The target is a STAS domain-containing protein from Neiella.

Target sequence: MKMNWQDSALVTELTKQGNRWLLAGAFDRFSLMSVWPQLKALPTGSDITLDLQKLGRVDSAGLAGLVQLRIKAEQQQVALNFENVPQQLCHMAHLFNVDVLLALPRQNTSEVENS

Starting minibinder sequence: MSRRERFIRYLAIFRIASKVHESGRPGAEESVEELFEIADSFMDEEPGERFDEDYLRRYFERLAEQFGVDLSDLGLARFLRLN

Predicted starting complex, target first:
């Protein structure tokens, strides 16, 4: 169920427009579980683009959620792509050597090399 | 313990927390917070001091039982071997 609030600092909002999904707001240990059931409900055999342009704060729980989503997508044969991945998230994924699992470009200094 | 191994342990706890949240039982929100605190502790541990696959498997089995989660549905054995 989607949140109706537009306060991007404290909640997670997931908007689905066909195969393009927008994840907005905080995606952290406090907020992610409210949308997790909707986020993980990947249509079998689909192509889903998860746009992270509006994502604000993300922590290790948020990274874990995205990695878990990627694993679930592979098990359900969903082509899951992340777009507009925030610099902070790329850095964390690289630090924990899970950027390959997320199918992100490999980066040593993500600000300069992210293109 | 590699950085990837620490993160895989975080994923195991994430799966437990997801099941607790979905249960809707009283106290689920506090339980999810507790689980993420435990998960964060794995990210802060020094390499090598707590690596023992049998210990970790039994630890997560006890943790899943404590929070009323069926370990077999989580696929945690495969997660512990992903590194």
């Amino acid at each position: 169920m989607k949140m109706n609030w537009q306060d991007s600092a404290l909640v997670t909002e997931l908007t689905k427009q066909g195969n393009r999904w927008l994840l907005a707001g905080a995606f952290d240990r406090f907020s992610l579980m409210s949308v997790w059931p909707q986020l993980k409900a990947l249509p079998t055999g689909s192509d889903i683009t998860l746009d992270l342009q509006k994502l604000g704060r993300v922590d290790s729980a948020g990274l874990a959620g995205l990695v878990q989503l990627r694993i679930k997508a592979e098990q359900q044969q969903v082509a899951l792509n992340f777009e507009n991945v925030p610099q902070q998230l790329c850095h964390m994924a690289h630090l924990f050597n899970v950027d390959v699992l997320l199918a992100l470009p490999r980066q040593n200094t993500s600000e300069v090399e992210n293109s | 313990m590699s950085r990837r191994e620490r993160f895989i342990r975080y994923l195991a706890i994430f799966r437990i927390a997801s099941k607790v949240h979905e249960s809707g039982r009283p106290g689920a929100e506090e339980s999810v917070e507790e689980l993420f605190e435990i998960a964060d502790s794995f990210m802060d541990e020094e390499p090598g001091e707590r690596f023992d696959e049998d210990y970790l498997r039994r630890y997560f089995e006890r943790l899943a039982e404590q929070f009323g989660v069926d370990l077999s549905d989580l696929g945690l054995a495969r997660f512990l071997r992903l590194n």

All structures and binding outcomes here are computed predictions, not measurements.

## Step 1: positions 17, 22 and 33

A17I+E22D+E33D alters both of the binder's first two helices. Ala17 grazes target Met33, Glu22 forms a salt bridge with target Lys40, and Glu33 just brushes target Phe30. The predicted outcome is improved engagement, and this variant becomes the reference.

Ile17 packs against target Met33, Asp22 keeps the salt bridge, and Asp33 has no stable partner. Binder Phe14 loses its contact with Met33, and binder His21 its hydrogen bond to that residue's backbone. Isoleucine's larger hydrophobic surface plausibly suits the methionine, though its contribution is not isolated.

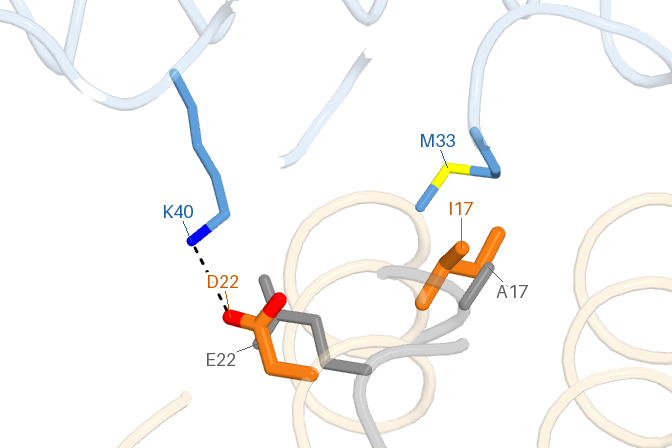
E22D and A17I beside target Met33 and Lys40, with old side chains gray, new ones orange and target residues blue. Here and below, any dashes link polar atoms that lie close in one sampled model; only those that persist from model to model count as bonds in the text.

## Step 2: positions 31 and 74

S31A+L74A replaces a helix 2 serine and a loop leucine, neither in steady contact with the target. Judged against the reference, the pair confers better predicted binding and is carried forward.

Neither alanine reaches the target, although binder Ser18 gains a hydrogen bond to target Lys40. Any benefit is probably indirect, perhaps through alanine's preference for a helix at position 31.

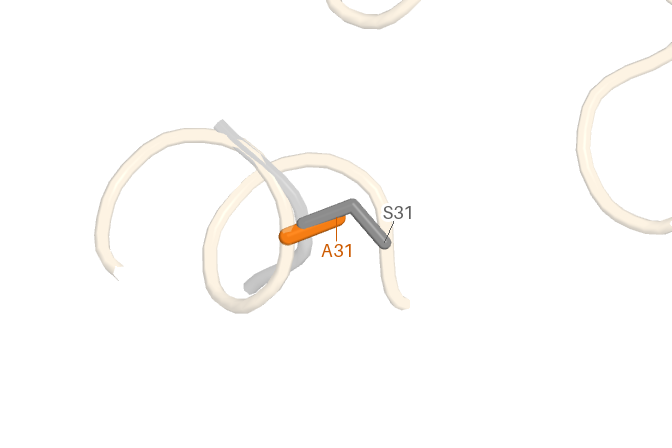
S31A, with no target residue close enough to be drawn.

## Step 3: positions 3, 4 and 18

R3N+R4Y+S18I falls on helix 1. Arg3 rests against target Leu95 and Phe96, Arg4 hydrogen-bonds to the backbone of target Asn97, and Ser18 hydrogen-bonds to target Trp36 and Lys40. The variant shows a loss in predicted affinity and is dropped.

Asn3 bonds to the Leu95 backbone and touches Phe96, Tyr4 lies against Asn97 and target Val98, and Ile18 against Trp36. Binder Phe14 regains target Met33, but binder Leu11, Phe14 and Arg15 lose packing with target Val67, Trp36 and Gln68, respectively. Trading hydrogen bonds for bulk at both ends may unseat the middle of the helix.

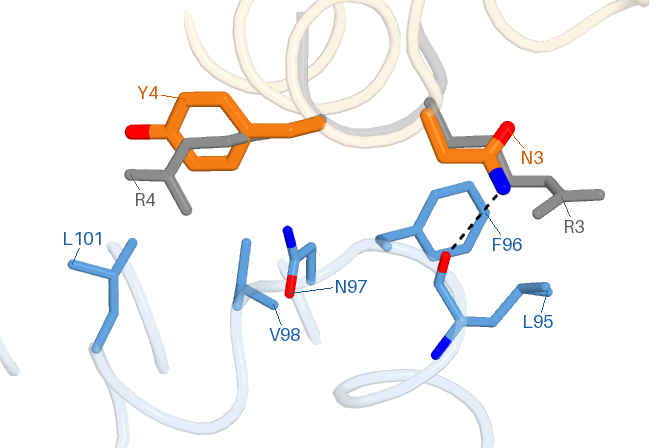
R4Y and R3N near target Leu95, Phe96, Asn97 and Val98.

## Step 4: positions 4 and 43

R4E+M43K reverses the charge of Arg4, which bonds to the target's Asn97 backbone, and puts a charge in place of Met43, which touches target Phe96. The computed binding call is a loss, so the reference stands.

Glu4 still hydrogen-bonds to Asn97 and packs against it, and binder Ser18 adds packing with target Trp36. Lys43 contacts target Ser60 instead of Phe96. Removing nonpolar cover from that ring may be costly, but the charge reversal could matter too.

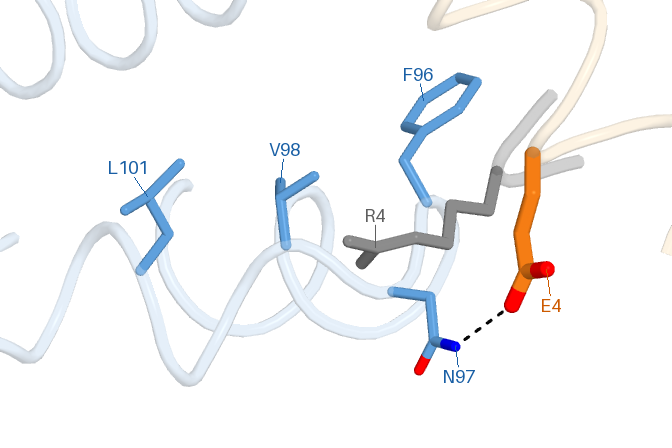
R4E near target Phe96, Asn97, Val98 and Leu101.

## Step 5: positions 3, 10 and 14

In R3F+Y10D+F14W, the outgoing Arg3 touches target Leu95 and Phe96. Tyr10 covers target Ser60, Ala61 and Ala64 and hydrogen-bonds to the Ala61 backbone, while Phe14 sits among target Leu32, Trp36, Ala64, Gly65 and Gln68. The mutations render the modelled binder far less sticky and are discarded.

No reliable bound arrangement emerges. Aspartate would bring charge to a largely nonpolar patch, and tryptophan could crowd the space around Gly65; either might be enough.

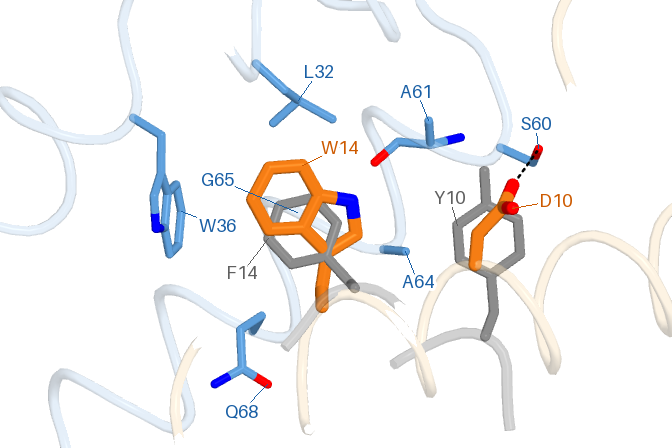
F14W and Y10D with target Leu32, Trp36, Ser60, Ala61, Ala64, Gly65 and Gln68.

## Step 6: position 7

F7W enlarges a helix 1 ring that nestles among target Leu63, Ala64, Val67, Phe96 and Val98. Per the model, it probably impairs recognition severely, and Phe7 stays.

Trp7 keeps most of those neighbors but exchanges Val67 for target Ser60, and binder Arg4 loses its hydrogen bond to the target's Asn97 backbone. The indole seems too large to settle into this hydrophobic pocket without displacing the start of the helix.

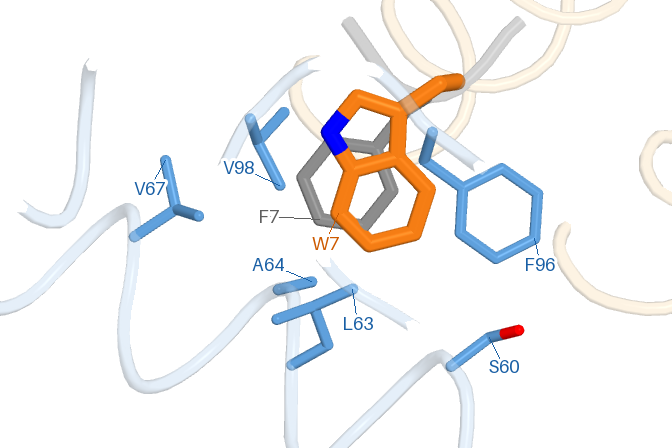
F7W among target Ser60, Leu63, Ala64, Val67, Phe96 and Val98.

## Step 7: positions 4 and 7

R4S+F7E removes the arginine that bonds to the target's Asn97 backbone and the phenylalanine that fills the neighboring pocket. The predicted outcome for engagement is a large loss, and the pair is set aside.

The binder's placement becomes too uncertain to assign contacts. Burying a carboxylate among nonpolar side chains is the likelier problem, although Ser4 may contribute.

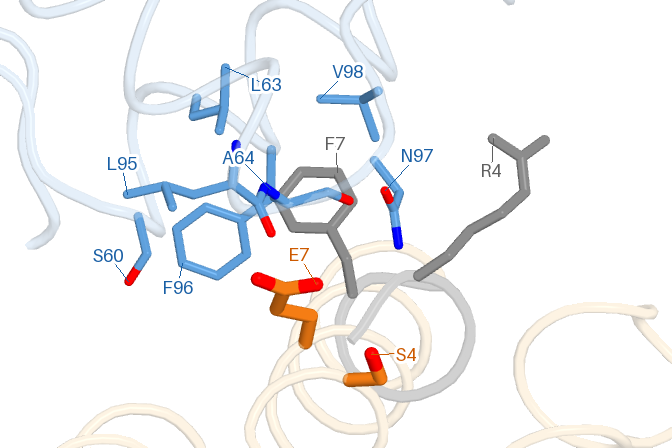
F7E and R4S near target Leu63, Ala64, Phe96, Asn97 and Val98.

## Step 8: positions 7, 10 and 36

F7D+Y10R+F36Y changes three binder aromatics: Phe7 in its pocket, Tyr10 over target Ser60, Ala61 and Ala64, and helix 2's Phe36, against target Arg29, Met33 and Ala61. Relative to the reference, predicted binding is greatly diminished, and none is kept.

Again there is no dependable docked structure. Two charged groups would have to shed water against a mostly nonpolar surface, which probably overshadows any effect of Tyr36's added hydroxyl.

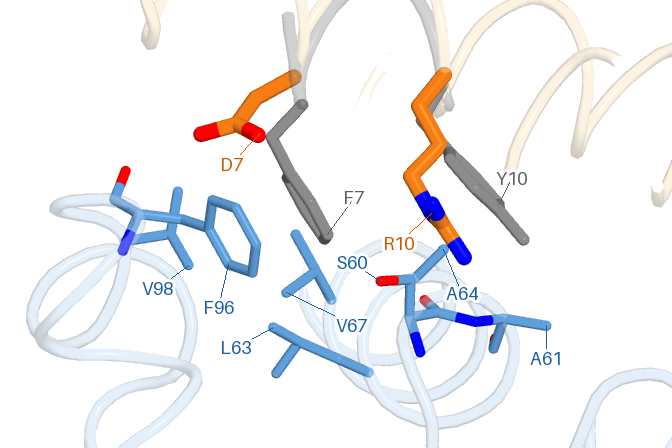
F7D and Y10R, laid onto the earlier design's pose, with target Ser60, Ala61, Leu63, Ala64, Val67, Phe96 and Val98.

## Step 9: position 22

D22E restores the starting glutamate where binder Asp22 pairs with target Lys40. The variant shows essentially no change in predicted affinity, so Asp22 remains.

Glu22 makes the same salt bridge, suggesting that the flexible lysine accommodates either length. E22D is therefore an unlikely source of the gain in step 1.

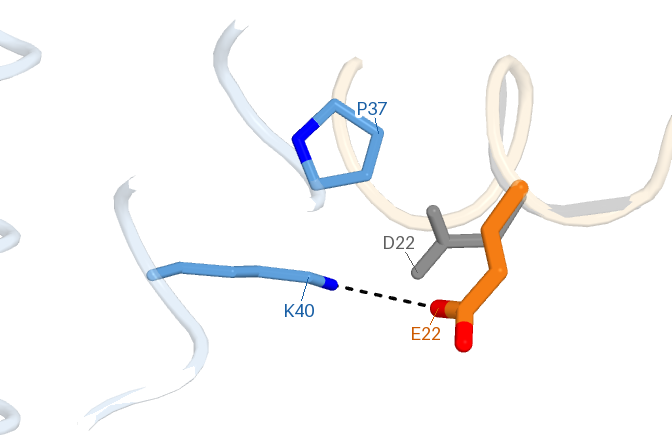
D22E beside target Pro37 and Lys40.

## Step 10: position 72

S72R replaces a binder loop serine that has no lasting contact with the target. The computed binding call is a gain, and this variant becomes the reference.

Arg72 has no steady target partner either, so the contacts do not explain the result. An effect on the loop's conformation or the binder's overall charge is possible.

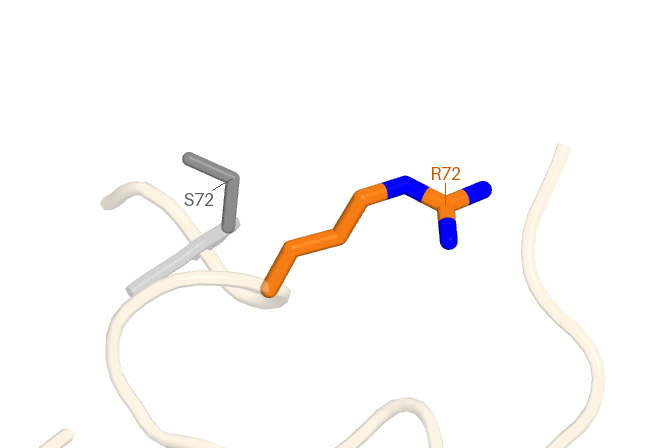
S72R, with no target residue near enough to be drawn.

## Step 11: positions 37 and 43

E37D+M43V shortens two helix 2 side chains: Glu37, salt-bridged to target Arg29, and Met43, against target Phe96. The pair leaves the modelled binder about as sticky as before and is not adopted.

Asp37 and Val43 keep those contacts, and binder Asp33 adds a salt bridge and a backbone hydrogen bond to Arg29. With binder residues 37 and 40 already offering it acids, another may add little.

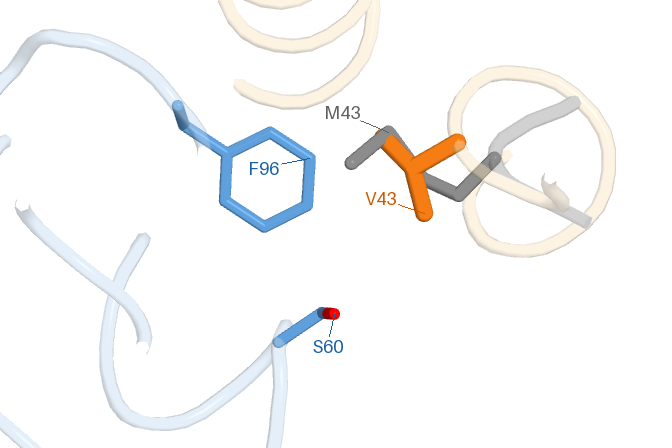
M43V near target Ser60 and Phe96.

## Step 12: positions 43 and 48

M43V+G48P changes Met43, which touches target Phe96, along with a loop glycine that has no steady target contact. Per the model, recognition probably stays intact, and the reference is unchanged.

Val43 again meets Phe96, while Pro48 stays clear of the target. A smaller hydrophobic side chain appears sufficient at 43, and stiffening the loop brings no evident benefit.

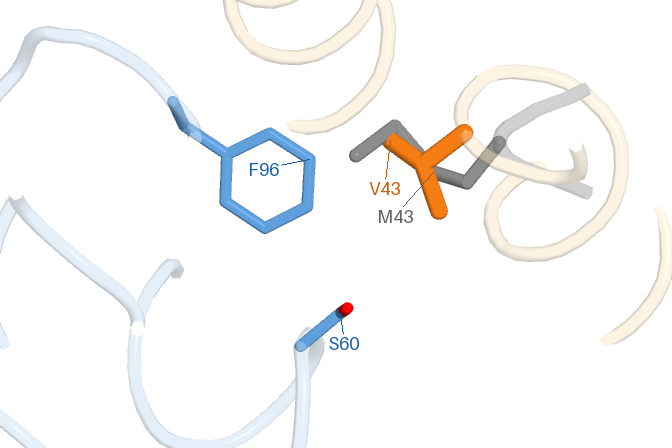
M43V with target Ser60 and Phe96.

## Step 13: positions 10 and 36

Y10M+F36Q removes two binder rings that share target Ala61. Tyr10 bonds to its backbone and also covers target Ser60 and Ala64, while Phe36 also touches target Arg29 and Met33. The predicted outcome is a steep loss of engagement, so both rings stay.

The model cannot place this variant with confidence. Flexible chains probably cover the small target residues less well than flat rings, and methionine lacks tyrosine's hydroxyl. The two mutations' shares cannot be separated.

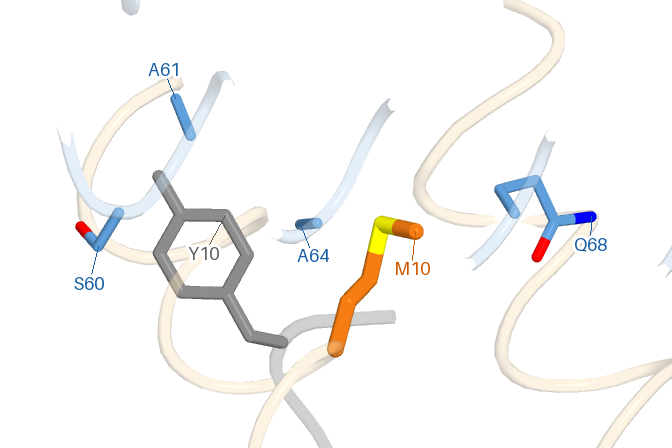
Y10M near target Ser60, Ala61, Ala64 and Gln68.

## Step 14: position 37

E37D, on its own, shortens the binder glutamate paired with target Arg29. Judged against the reference, it confers no appreciable change in predicted binding and is not retained.

Asp37 preserves the salt bridge, and binder Asp33 gains a backbone hydrogen bond to Arg29. Either acid seems able to reach this arginine in its target loop.

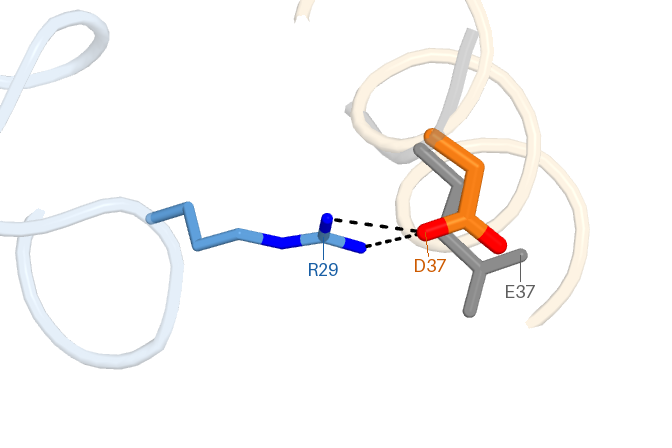
E37D beside target Arg29.

## Step 15: position 14

F14M replaces the binder ring lodged among target Leu32, Trp36, Ala64, Gly65 and Gln68. The variant suffers a large loss in predicted affinity and is dropped.

Met14 holds on to Leu32 alone, and binder His21 loses contact with target Pro37. Hydrophobicity by itself appears insufficient: the hollow over Gly65 seems to need the breadth of a phenyl ring.

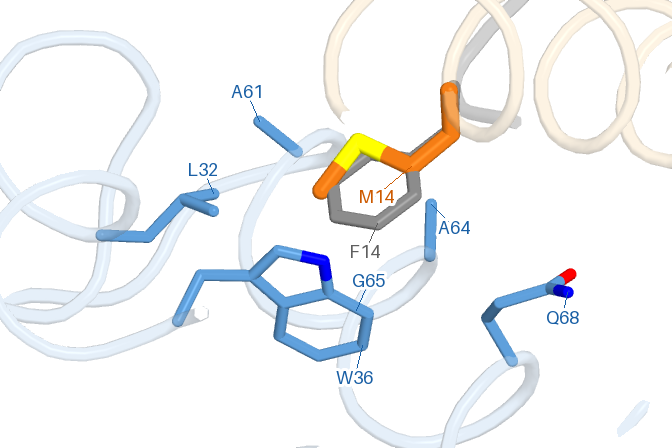
F14M among target Leu32, Trp36, Ala61, Ala64, Gly65 and Gln68.

## Step 16: position 7

F7V puts a short, branched side chain where Phe7 touches target Leu63, Ala64, Val67, Phe96 and Val98. The computed binding call is a loss, and Phe7 is kept.

Val7 reaches only Phe96 and Val98. Binder Leu11 picks up target Gln68 and binder Met43 target Ser60, while binder Phe14 loses Ala64. Valine probably leaves the pocket underfilled.

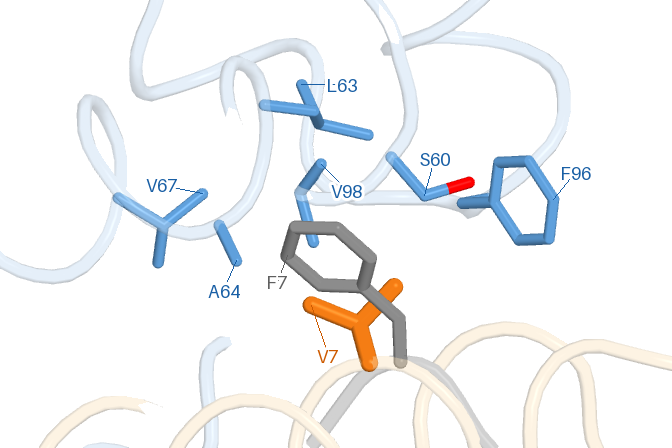
F7V among target Ser60, Leu63, Ala64, Val67, Phe96 and Val98.

## Step 17: positions 41, 43 and 45

S41A+M43V+E45G alters the end of helix 2 and the following loop, where only Met43 steadily touches the target, at Phe96. The mutations render the modelled binder less sticky and are discarded.

Val43 retains Phe96 and the other two gain no partner, so contacts offer no explanation. Because M43V is tolerated in steps 11 and 12, suspicion falls on its companions; Gly45, for example, could loosen the loop.

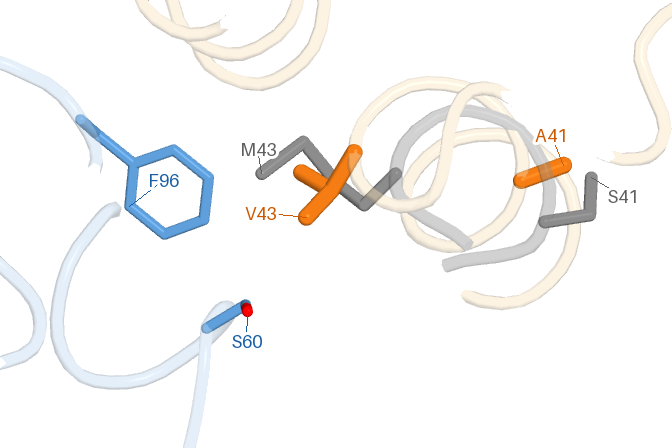
M43V and S41A with target Ser60 and Phe96.

## Step 18: position 7

F7M swaps the ring in the pocket of target Leu63, Ala64, Val67, Phe96 and Val98 for a flexible chain. Per the model, recognition is probably about the same, and the reference keeps Phe7.

Met7 contacts Leu63, Ala64 and Phe96. As with valine, binder Leu11 gains target Gln68 and binder Phe14 loses Ala64. Methionine plausibly succeeds in reaching deeper than valine without tryptophan's bulk.

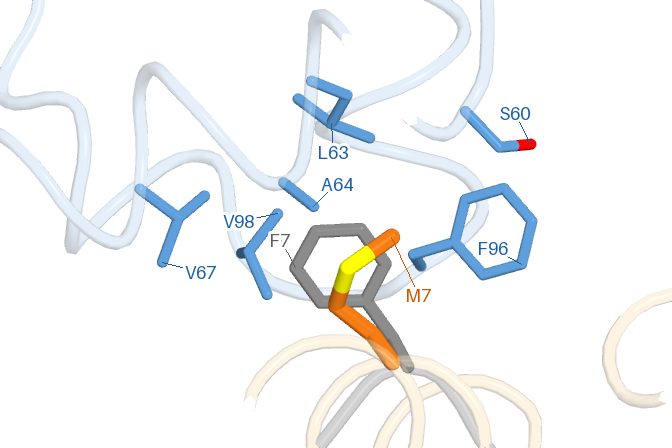
F7M among target Ser60, Leu63, Ala64, Val67, Phe96 and Val98.

## Step 19: positions 16 and 37

I16V+E37D trims Ile16, a helix 1 residue without steady target contact, and Glu37, a partner of target Arg29. The predicted outcome for engagement is no real change, so the reference stands.

Val16 stays off the interface and Asp37 keeps the salt bridge. Binder Asp33 again adds a salt bridge and backbone hydrogen bond to Arg29, which apparently gains little from further partners.

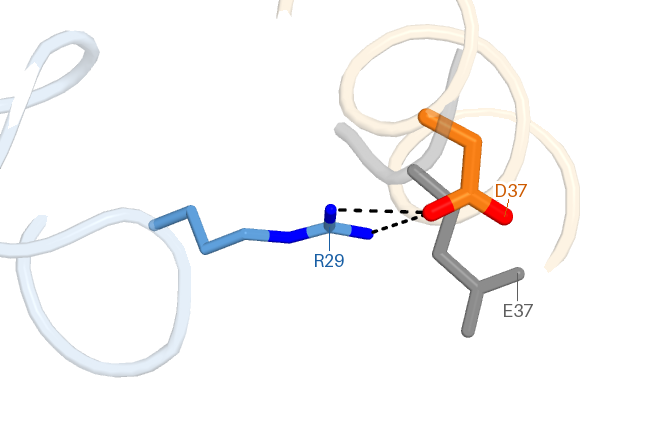
E37D with target Arg29.

## What the predictions favor

The best design comes from step 10 and carries A17I+E22D+S31A+E33D+S72R+L74A. Its predicted binding is far better than the starting design's, and its interface is modelled with confidence.

Final sequence: MSRRERFIRYLAIFRIISKVHDSGRPGAEEAVDELFEIADSFMDEEPGERFDEDYLRRYFERLAEQFGVDLRDAGLARFLRLN

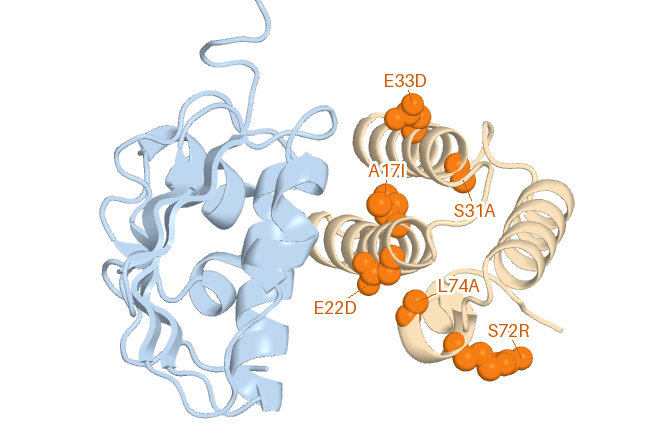
The whole final complex, with the target pale blue, the binder pale orange and side chains that differ from the start as orange spheres.

The predictions favor a hydrophobic stripe along binder helix 1. Position 7 needs phenylalanine or methionine for the pocket around target Leu63 and Phe96, and position 14 favors phenylalanine between target Trp36 and Gly65. Binder Tyr10 and Phe36 are worth keeping over target Ala61, though neither is mutated alone. Binder Leu11 and Ile17 extend the nonpolar contact to target Val67 and Met33.

The edges appear more forgiving. Either acid serves at binder position 22 for target Lys40 and at 37 for target Arg29, and methionine or valine at 43 covers target Phe96. Keeping binder Arg3 and Arg4 near target residues 95 to 97, and Ser18 bonded to target Trp36, is the cautious choice. Positions outside the interface also deserve attention, since S31A+L74A and S72R improve predicted binding without touching the target.

The predictions argue against tryptophan or valine at binder position 7 and methionine at 14. On the evidence of combined mutations, they also disfavor charge at 7, 10 or 43 and removing the rings at 10 and 36 together.